Q: The target is a bacterial hydroxymethylglutaryl-CoA reductase, with this sequence: MPAIPPVLLKKLYVKGSLRAEEDGFALDLKNTIAPGTIQGFRGLELDGAPVDLAQVTVVQPDGPARPAGEISAEAPIQFPLGATFTLRVTGASLKPGDHRLKIRVVVQEVGPLEIPVTDRAG

The starting nanobody, numbered sequentially along its chain, is: EVQLVESGGGLVQPGGSLTLSCAASGSTFGIDVMAWYRQAPGKKRELVAGIFKKGRTFYADSVKGRFTISRDNAKNSVYLQMNSLRAEDTAVYYCAVFFDDDDRDVHWGQGTLVTVSS

Folding the sequences together gives this model.
């Protein structure tokens, strides 16, 4: 299992995409690194506080929205090069200002990953 | 714009060796990671190895102990020494560069074909 350096993982986050929505917030990931098979989410933190994965949906531009908790090795999501996914979180407010998130996933090709996000919400 | 030129691909027997080279030119300021990826027919492009400007390396498990990545910062070039080649190493190998600036996307070469066959 290769060790993917954190400097590469932060490239997955689309700078400027962190945004408040009516009952939550969203952010975008774009795969600029390598194709991956996402076998599950292990966690999401906003400013150090865990977000319930039952509140998280993966939105694909040309595919169905998938609740993060339903993604598994048996029902994975493909994340091809150049693809953009939106993570939509409900039931959590996003205040204006600077935020830090951590996104923990398991990817078949490389194992568990932690994607750091730092951005400002407006 | 940065330009990447790969070379060194070819036909080799199992157990053989090849050295791939990739030279970056043009807008090369800020290149931090140089890496090799590969894509076999019908498969996803996968990371093979990478090297930071300061020399730290990383490898896919499937190539550890057989492949060695190295870099010449003065020439903006990265090399992949491939030893003990196997049929499953057959792929198009792509050079890639990652910049220290978050605003610059990864840049890809056109690829060089490696065929491992008896």
């Amino acid at each position: 299992m290769p060790a993917i350096p954190p400097v590469l993982l932060k490239k997955l986050y689309v700078k400027g995409s962190l945004r408040a929505e009516e009952d939550g917030f969203a952010l975008d990931l774009k795969n600029t690194i390598a194709p991956g098979t996402i076998q599950g989410f292990r966690g999401l933190e906003l400013d150090g506080a865990p977000v319930d994965l039952a509140q998280v949906t993966v939105v694909q531009p040309d595919g169905p929205a998938r609740p993060a908790g339903e993604i598994s090795a048996e029902a994975p999501i493909q994340f091809p090069l150049g693809a953009t996914f939106t993570l939509r979180v409900t039931g959590a407010s996003l205040k204006p200002g600077d935020h830090r998130l951590k996104i923990r996933v398991v990817v078949q090709e490389v194992g568990p990953l932690e994607i750091p996000v730092t951005d400002r919400a407006g | 714009e940065v330009q990447l030129v790969e070379s060194g691909g070819g036909l080799v027997q199992p157990g053989g060796s090849l050295t791939l080279s990739c030279a970056a030119s043009g807008s090369t300021f800020g290149i931090d990671v140089m890496a090799w990826y590969r894509q076999a027919p019908g498969k996803k492009r996968e990371l093979v190895a990478g090297i930071f400007k300061k020399g730290r390396t990383f490898y896919a498990d499937s190539v550890k102990g057989r492949f060695t990545i190295s870099r010449d910062n003065a020439k903006n070039s990265v090399y992949l020494q491939m030893n003990s080649l196997r049929a499953e190493d057959t792929a198009v190998y792509y050079c890639a560069v990652f910049f220290d600036d978050d605003d610059r996307d990864v840049h890809w070469g056109q690829g060089t074909l490696v065929t491992v066959s008896s």

A: All the structures and effects discussed here are predicted by a model rather than measured, so real binding may differ.

Q: What happens with the binder edits Phe58 to Val in CDR2 and Val106 to Phe in CDR3?

A: The pair is expected to hurt. Neither the starting design nor this mutant can be placed reliably on the target, so contacts cannot explain the loss. The starting design remains the current lead.

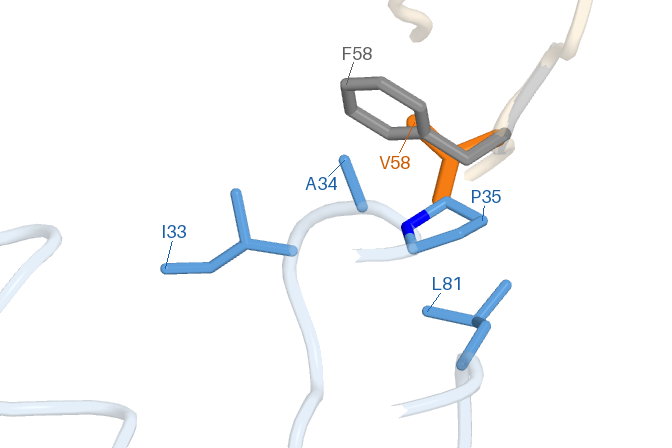
Phe58 to Val, with the old binder laid onto the new pose: old side chain gray, new one orange, and target Ile33, Ala34, Pro35 and Leu81 blue. Each close-up shows one of several predicted models, with close polar atoms joined by dashes; the text goes by what most predictions agree on, which may be fewer bonds.

Q: How about Asp32 to Glu in CDR1, with Phe98 to Trp and Arg104 to Ser in CDR3?

A: The prediction is about the same. The binder still has no convincing position on the target, and the edits are set aside.

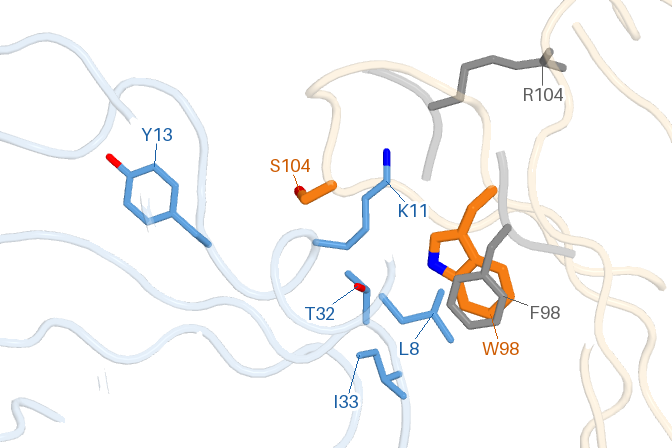
Phe98 to Trp and Arg104 to Ser, near target Leu8, Lys11, Tyr13, Thr32 and Ile33.

Q: And Asp32 to Glu with Phe52 to Thr in CDR2 and Val106 to Pro?

A: The modelled interface improves, and this mutant becomes the current lead. A defined pose emerges, with binder Glu32 against target Val7, Thr52 against target Pro5, and Pro106 against target Thr32. The smaller threonine may let the target approach, and proline may stiffen CDR3, but no single edit can be credited.

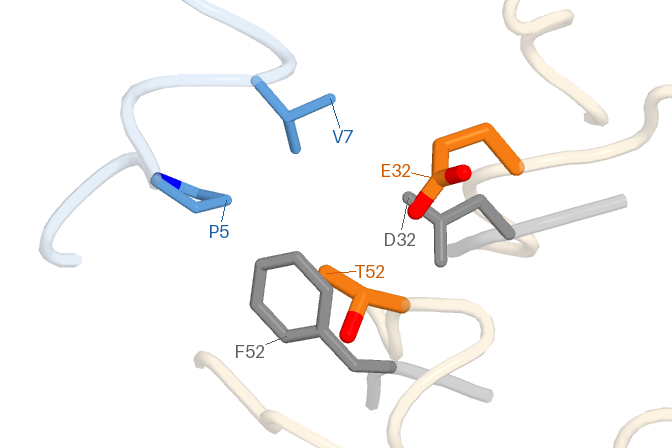
Phe52 to Thr and Asp32 to Glu, beside target Pro5 and Val7.

Q: What does Phe99 to Glu in CDR3 do?

A: It makes little predicted difference and is not kept. Either residue hydrogen-bonds to target Lys11 through its own backbone, which probably explains why an acid can replace a ring.

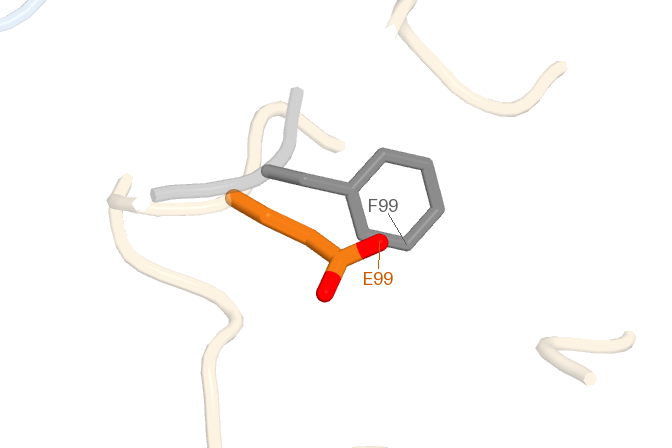
Phe99 to Glu, with no target residue near enough to draw.

Q: What about Phe58 to Leu, with Asp102 to Gln and Pro106 to Ser in CDR3?

A: That is a large predicted loss. In the current lead, Phe58 rests on target Pro2, Pro5 and Leu8, Asp102 on target Lys15, and Pro106 on target Thr32. With those positions changed together, the binder has no dependable pose, and the blame cannot be divided.

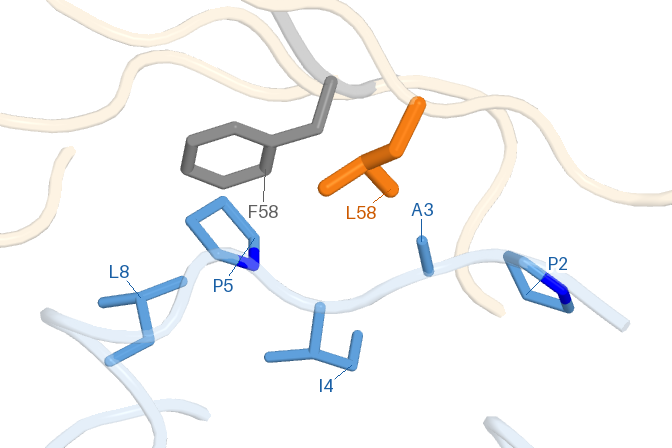
Phe58 to Leu, among target Pro2, Ala3, Ile4, Pro5 and Leu8.

Q: Suppose Val33 to Phe in CDR1 comes with Phe98 to Trp and Asp105 to Glu in CDR3?

A: The modelled interface comes out roughly even, so the current lead stays. Binder Val33 only grazes target Val7 and Leu8, whereas Phe33 presses against them and Pro5. Trp98 keeps target Leu8 and trades contact with target Ile33 for a hydrogen bond to the neighbouring Thr32 backbone. Glu105 gains a salt bridge to target Lys30. However, Phe58 leaves target Leu8, Asp101 loses its backbone hydrogen bond to target Lys11, and Asp102 leaves target Lys15, which may cancel the gains.

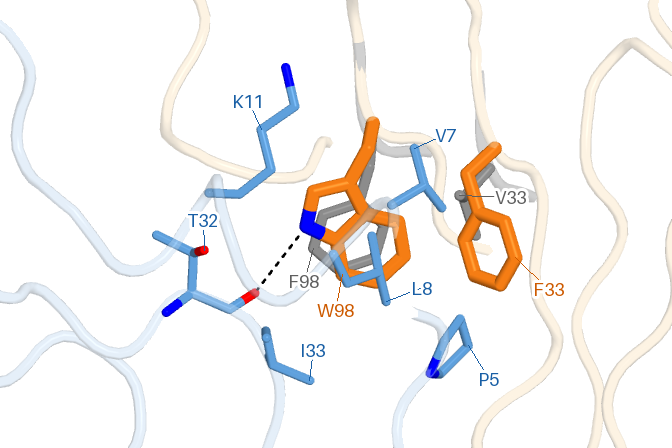
Phe98 to Trp and Val33 to Phe, with target Pro5, Val7, Leu8, Lys11, Thr32 and Ile33.

Q: How does Arg56 to Tyr in CDR2 fare?

A: It is predicted to be neutral. Tyrosine lies against target Pro5, as arginine does, and adds a hydrogen bond to the backbone of target Ala3. That bond may merely replace one to water, and Arg56 stays.

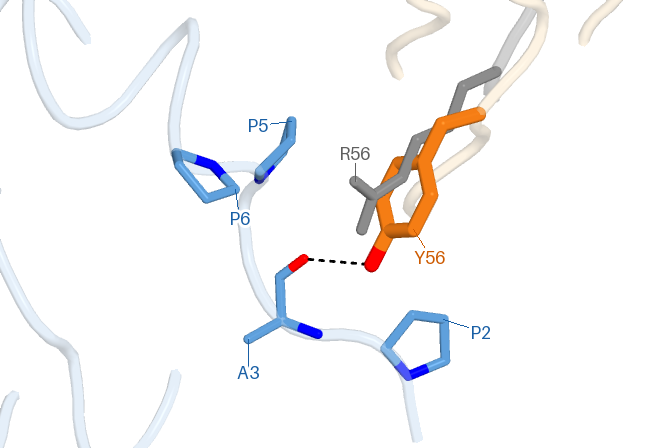
Arg56 to Tyr, near target Pro2, Ala3, Pro5 and Pro6.

Q: And Val33 to Pro?

A: This is expected to hurt badly. Valine makes only light contact with target Val7 and Leu8, yet the mutant has no reliable placement. Proline removes a backbone NH and restricts the chain, so it may distort the base of CDR1.

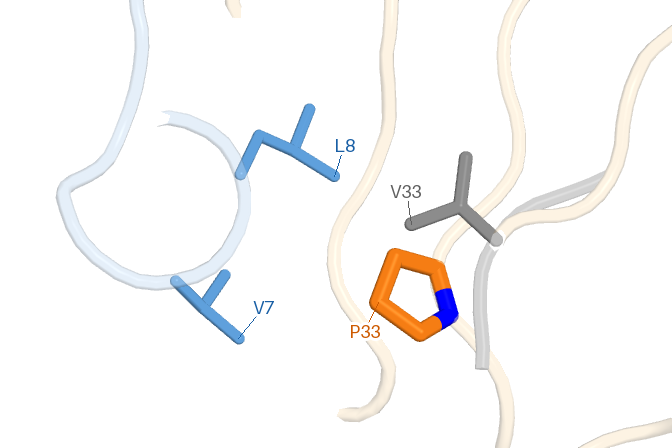
Val33 to Pro, beside target Val7 and Leu8.

Q: What comes of Phe98 to Glu?

A: The modelled interface deteriorates sharply. Binder Phe98 sits against target Leu8 and Ile33, and with glutamate no clear pose remains. The likely reason is that a charged group is costly to bury against these hydrophobic side chains.

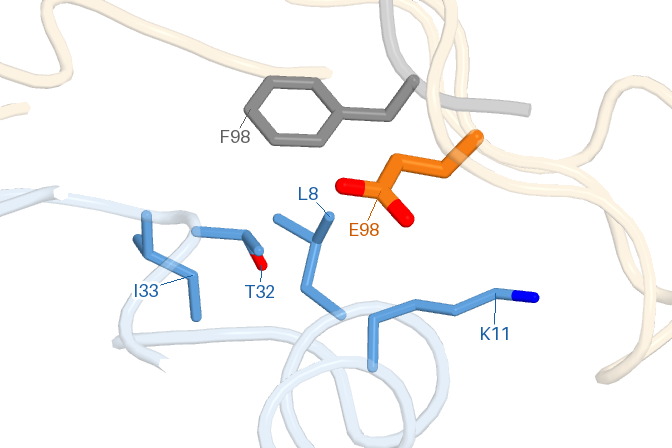
Phe98 to Glu, with target Leu8, Lys11, Thr32 and Ile33.

Q: What about Phe99 to Arg?

A: The prediction hardly moves, and Phe99 stays. The backbone hydrogen bond to target Lys11 persists, while binder Val33 settles against target Leu8 and framework Leu47 against target Ala34. Aromatic, acidic and basic residues fare alike here, suggesting that the backbone does the work.

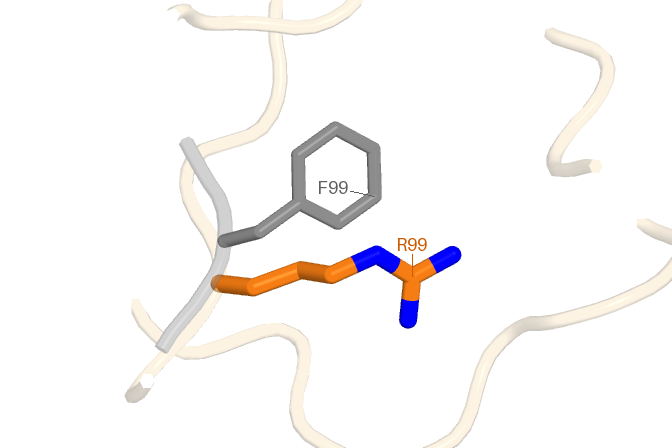
Phe99 to Arg, with no target residue within drawing range.

Q: And Arg56 to Phe together with Phe98 to Met?

A: A large predicted loss follows. The current lead has Arg56 on target Pro5 and Phe98 on target Leu8 and Ile33, but the mutant's position is uncertain. Since binder position 56 tolerates tyrosine, losing the ring at 98 is the likelier cause, though this pair cannot establish that.

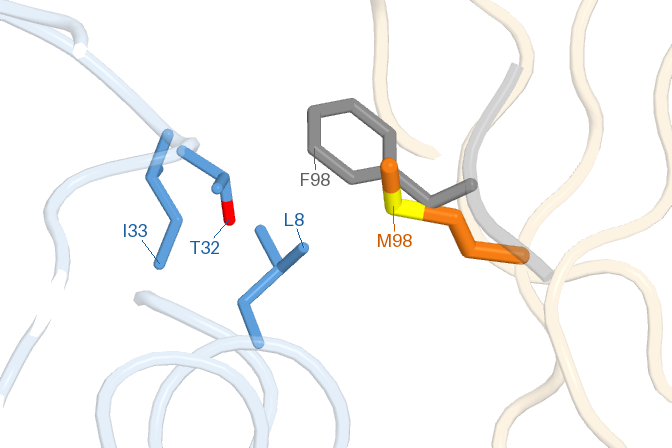
Phe98 to Met, near target Leu8, Thr32 and Ile33.

Q: How do Lys53 to Ser in CDR2 and Phe98 to Trp do?

A: They are expected to help, and both join the current lead. Where Phe98 meets target Leu8 and Ile33, the broader tryptophan meets Leu8 and Lys11. That lysine also gains a salt bridge with binder Asp101 and a hydrogen bond with the backbone of binder Asp103, while Phe58 reaches target Ile4. Neither residue at binder position 53 makes lasting contact. Even so, serine may matter, since the earlier mutants containing Trp98 show no net gain.

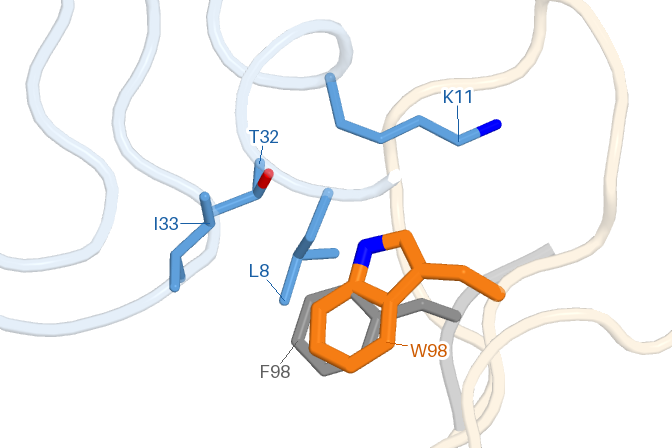
Phe98 to Trp, among target Leu8, Lys11, Thr32 and Ile33.

Q: What does Arg104 to Ser do alone?

A: It gives a predicted gain and is carried forward. Arginine lies along target Lys11, Val14 and Thr32, but brings its positive charge close to target Lys30. Serine keeps the hydrogen bond from its own backbone to target Thr32 and adds hydrogen bonds to the target backbone at Lys11 and Tyr13. Relief of repulsion and the fit of a small hydroxyl probably both contribute. The earlier mutant with this edit may have lacked the settled pose needed to benefit.

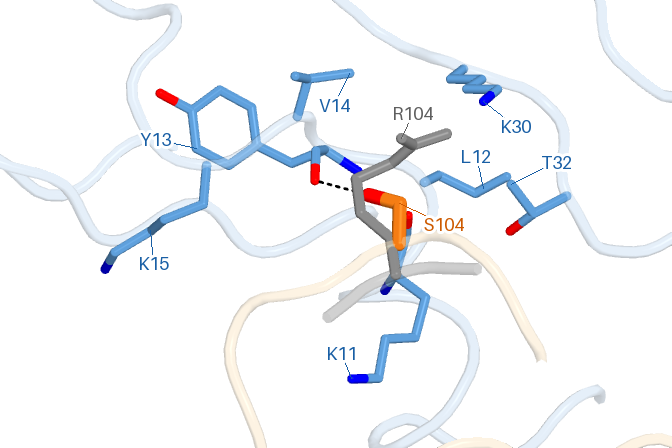
Arg104 to Ser, with target Lys11, Tyr13, Val14, Lys30 and Thr32.

Q: And Pro106 to Thr?

A: The modelled interface deteriorates. Proline only brushes target Thr32, whereas threonine hydrogen-bonds to its backbone. Binder Leu47 also reaches target Ala34, and Asp102 forms a salt bridge with target Lys15. But Arg56 leaves target Pro5, Ser104 loses its backbone bond to target Thr32, and Asp105 loses the salt bridge to target Lys30 that it makes in the current lead. Proline's value may lie in holding its neighbours in place.

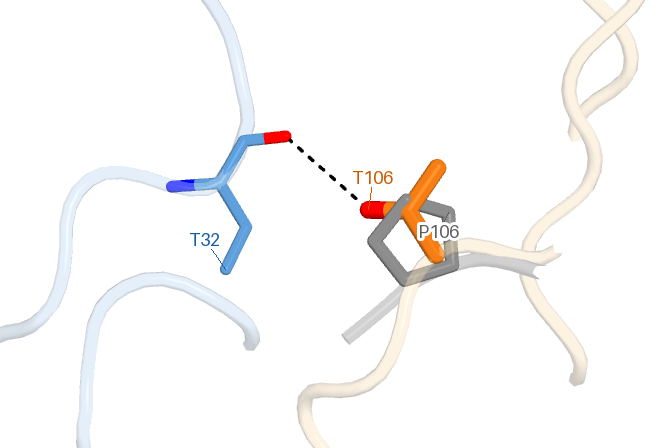
Pro106 to Thr, beside target Thr32.

Q: What happens with Phe58 to Tyr?

A: It is expected to hurt a great deal. Phenylalanine touches target Ile4, Pro5 and Leu8. Tyrosine keeps Ile4 and Pro5 but loses Leu8, and binder Arg56 comes away from target Pro5. The added hydroxyl may fit poorly in this nonpolar patch and displace the ring.

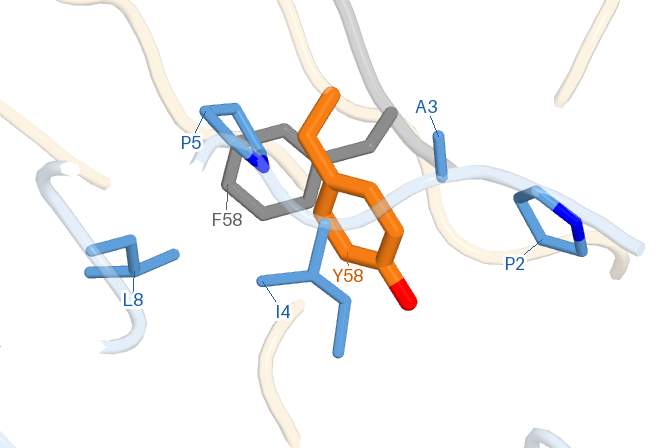
Phe58 to Tyr, among target Pro2, Ala3, Ile4, Pro5 and Leu8.

Q: How about Glu32 to Asp, Asp102 to Glu and Pro106 to Asp?

A: Together they bring a heavy predicted loss. The original residues touch target Val7, Lys15 and, faintly, Thr32, respectively, while the mutant has no trustworthy pose. Losing Pro106 is a plausible cause, but the changed lengths of the acids may also count.

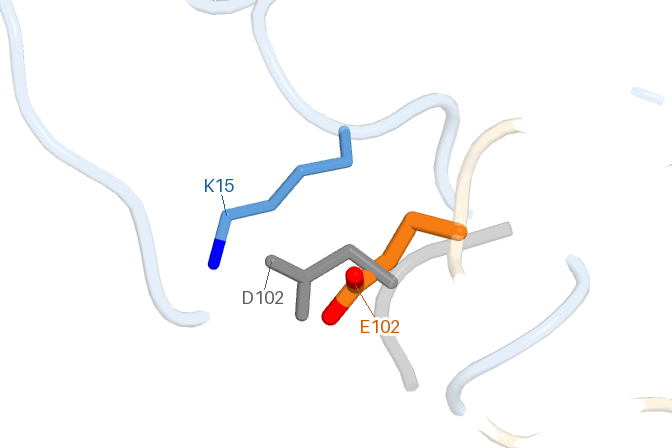
Asp102 to Glu, beside target Lys15.

Q: What does Val33 to Pro do now that the current lead carries Ser53, Trp98 and Ser104?

A: The predicted loss is again large. This time a pose remains, and proline sits against target Val7 and Leu8, which valine only skims. Those contacts do not explain the result, so backbone strain remains a possibility.

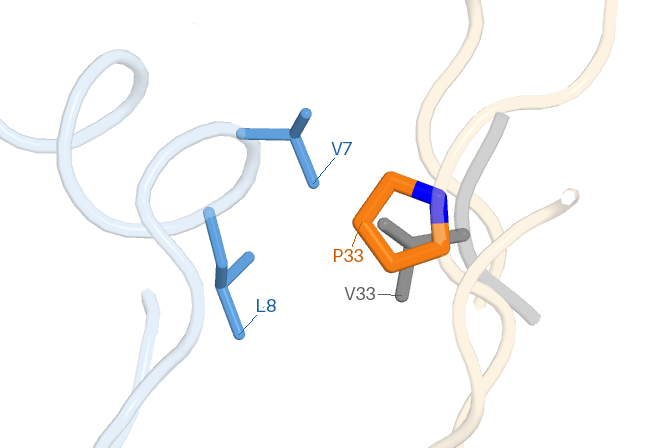
Val33 to Pro, with target Val7 and Leu8.

Q: And Ser104 to Thr with Asp105 to Pro?

A: The modelled interface deteriorates severely. Neither new residue holds on to the target, so Ser104's hydrogen bonds and Asp105's salt bridge to target Lys30 disappear. Target Lys11 also loses its salt bridge with binder Asp101 and its bond to the Asp103 backbone. A new salt bridge from Asp102 to target Lys15 does not compensate. Either edit could be reshaping CDR3.

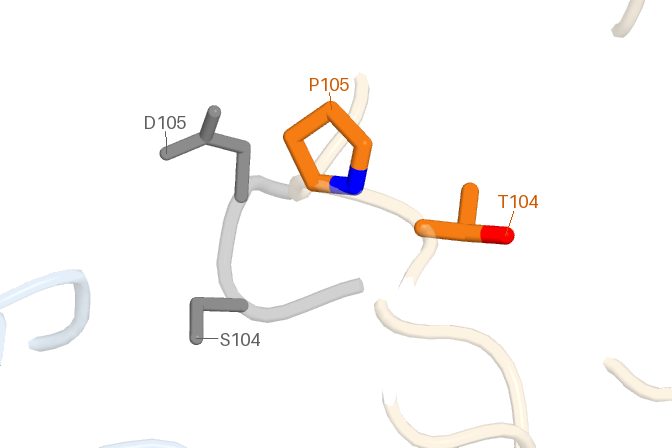
Ser104 to Thr and Asp105 to Pro, with the old binder laid onto the new pose and no target residue near enough to draw.

Q: What about Arg56 to Ile, with Asp103 to Lys and Asp105 to Tyr in CDR3?

A: These are expected to hurt greatly. Ile56 loses arginine's contact with target Pro5, and Tyr105 swaps the salt bridge for a glancing touch on target Lys30 and Thr32. Lys103 keeps the backbone hydrogen bond to target Lys11, and framework Asp61 gains contact with target Met1. Removing acids and adding a base probably suits this lysine-rich surface poorly, although the effects cannot be separated.

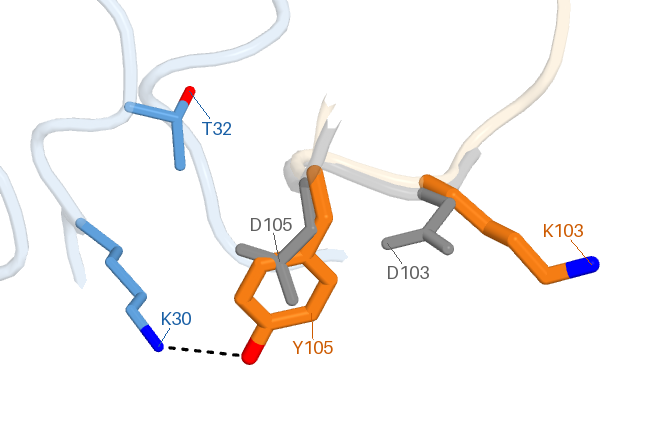
Asp105 to Tyr and Asp103 to Lys, with target Lys30 and Thr32.

Q: Which design is best overall?

A: It carries Asp32 to Glu, Phe52 to Thr, Lys53 to Ser, Phe98 to Trp, Arg104 to Ser and Val106 to Pro. The predicted gain over the start is large, though confidence in its interface is moderate. Its sequence is: EVQLVESGGGLVQPGGSLTLSCAASGSTFGIEVMAWYRQAPGKKRELVAGITSKGRTFYADSVKGRFTISRDNAKNSVYLQMNSLRAEDTAVYYCAVWFDDDDSDPHWGQGTLVTVSS

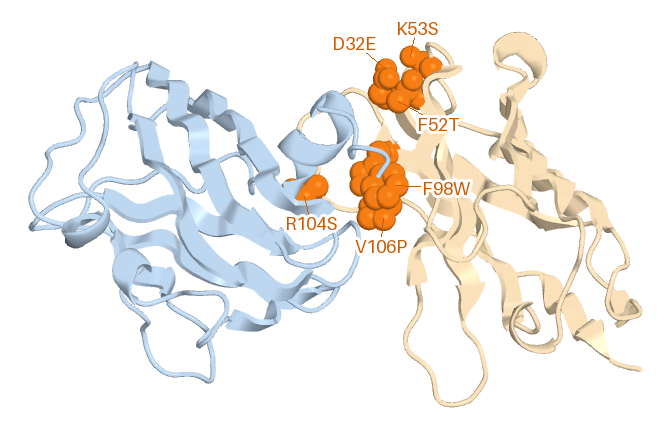
The final complex, with the target pale blue, the binder pale orange, and side chains that differ from the start as orange spheres.

Q: What does this target want from a binder?

A: The predictions favor covering the hydrophobic stretch near the start of the target chain. Binder Phe58 lies on target Ile4, Pro5 and Leu8, and Trp98 on target Leu8 and Lys11. Around these rings, Thr52 and Arg56 meet target Pro5, Glu32 meets target Val7, and framework Tyr37 rests on target Ile33 and hydrogen-bonds to its backbone.

They also favor an acidic CDR3 facing the target's lysines, with Asp101 paired with Lys11, Asp105 with Lys30, and Asp102 against Lys15. A small serine at binder position 104 bonds to the target backbone, and Pro106 appears to support the loop. Binder positions 99 and 103 reach target Lys11 through their backbones, and 99 accepts very different side chains.

The predictions argue against proline at binder position 33, tyrosine at 58, an acid at 98, arginine at 104 and replacing Pro106. Combinations that remove the ring at 58 or 98, or the acid at 105, also fare poorly. A new contact is not expected to help much when it comes at the cost of established ones.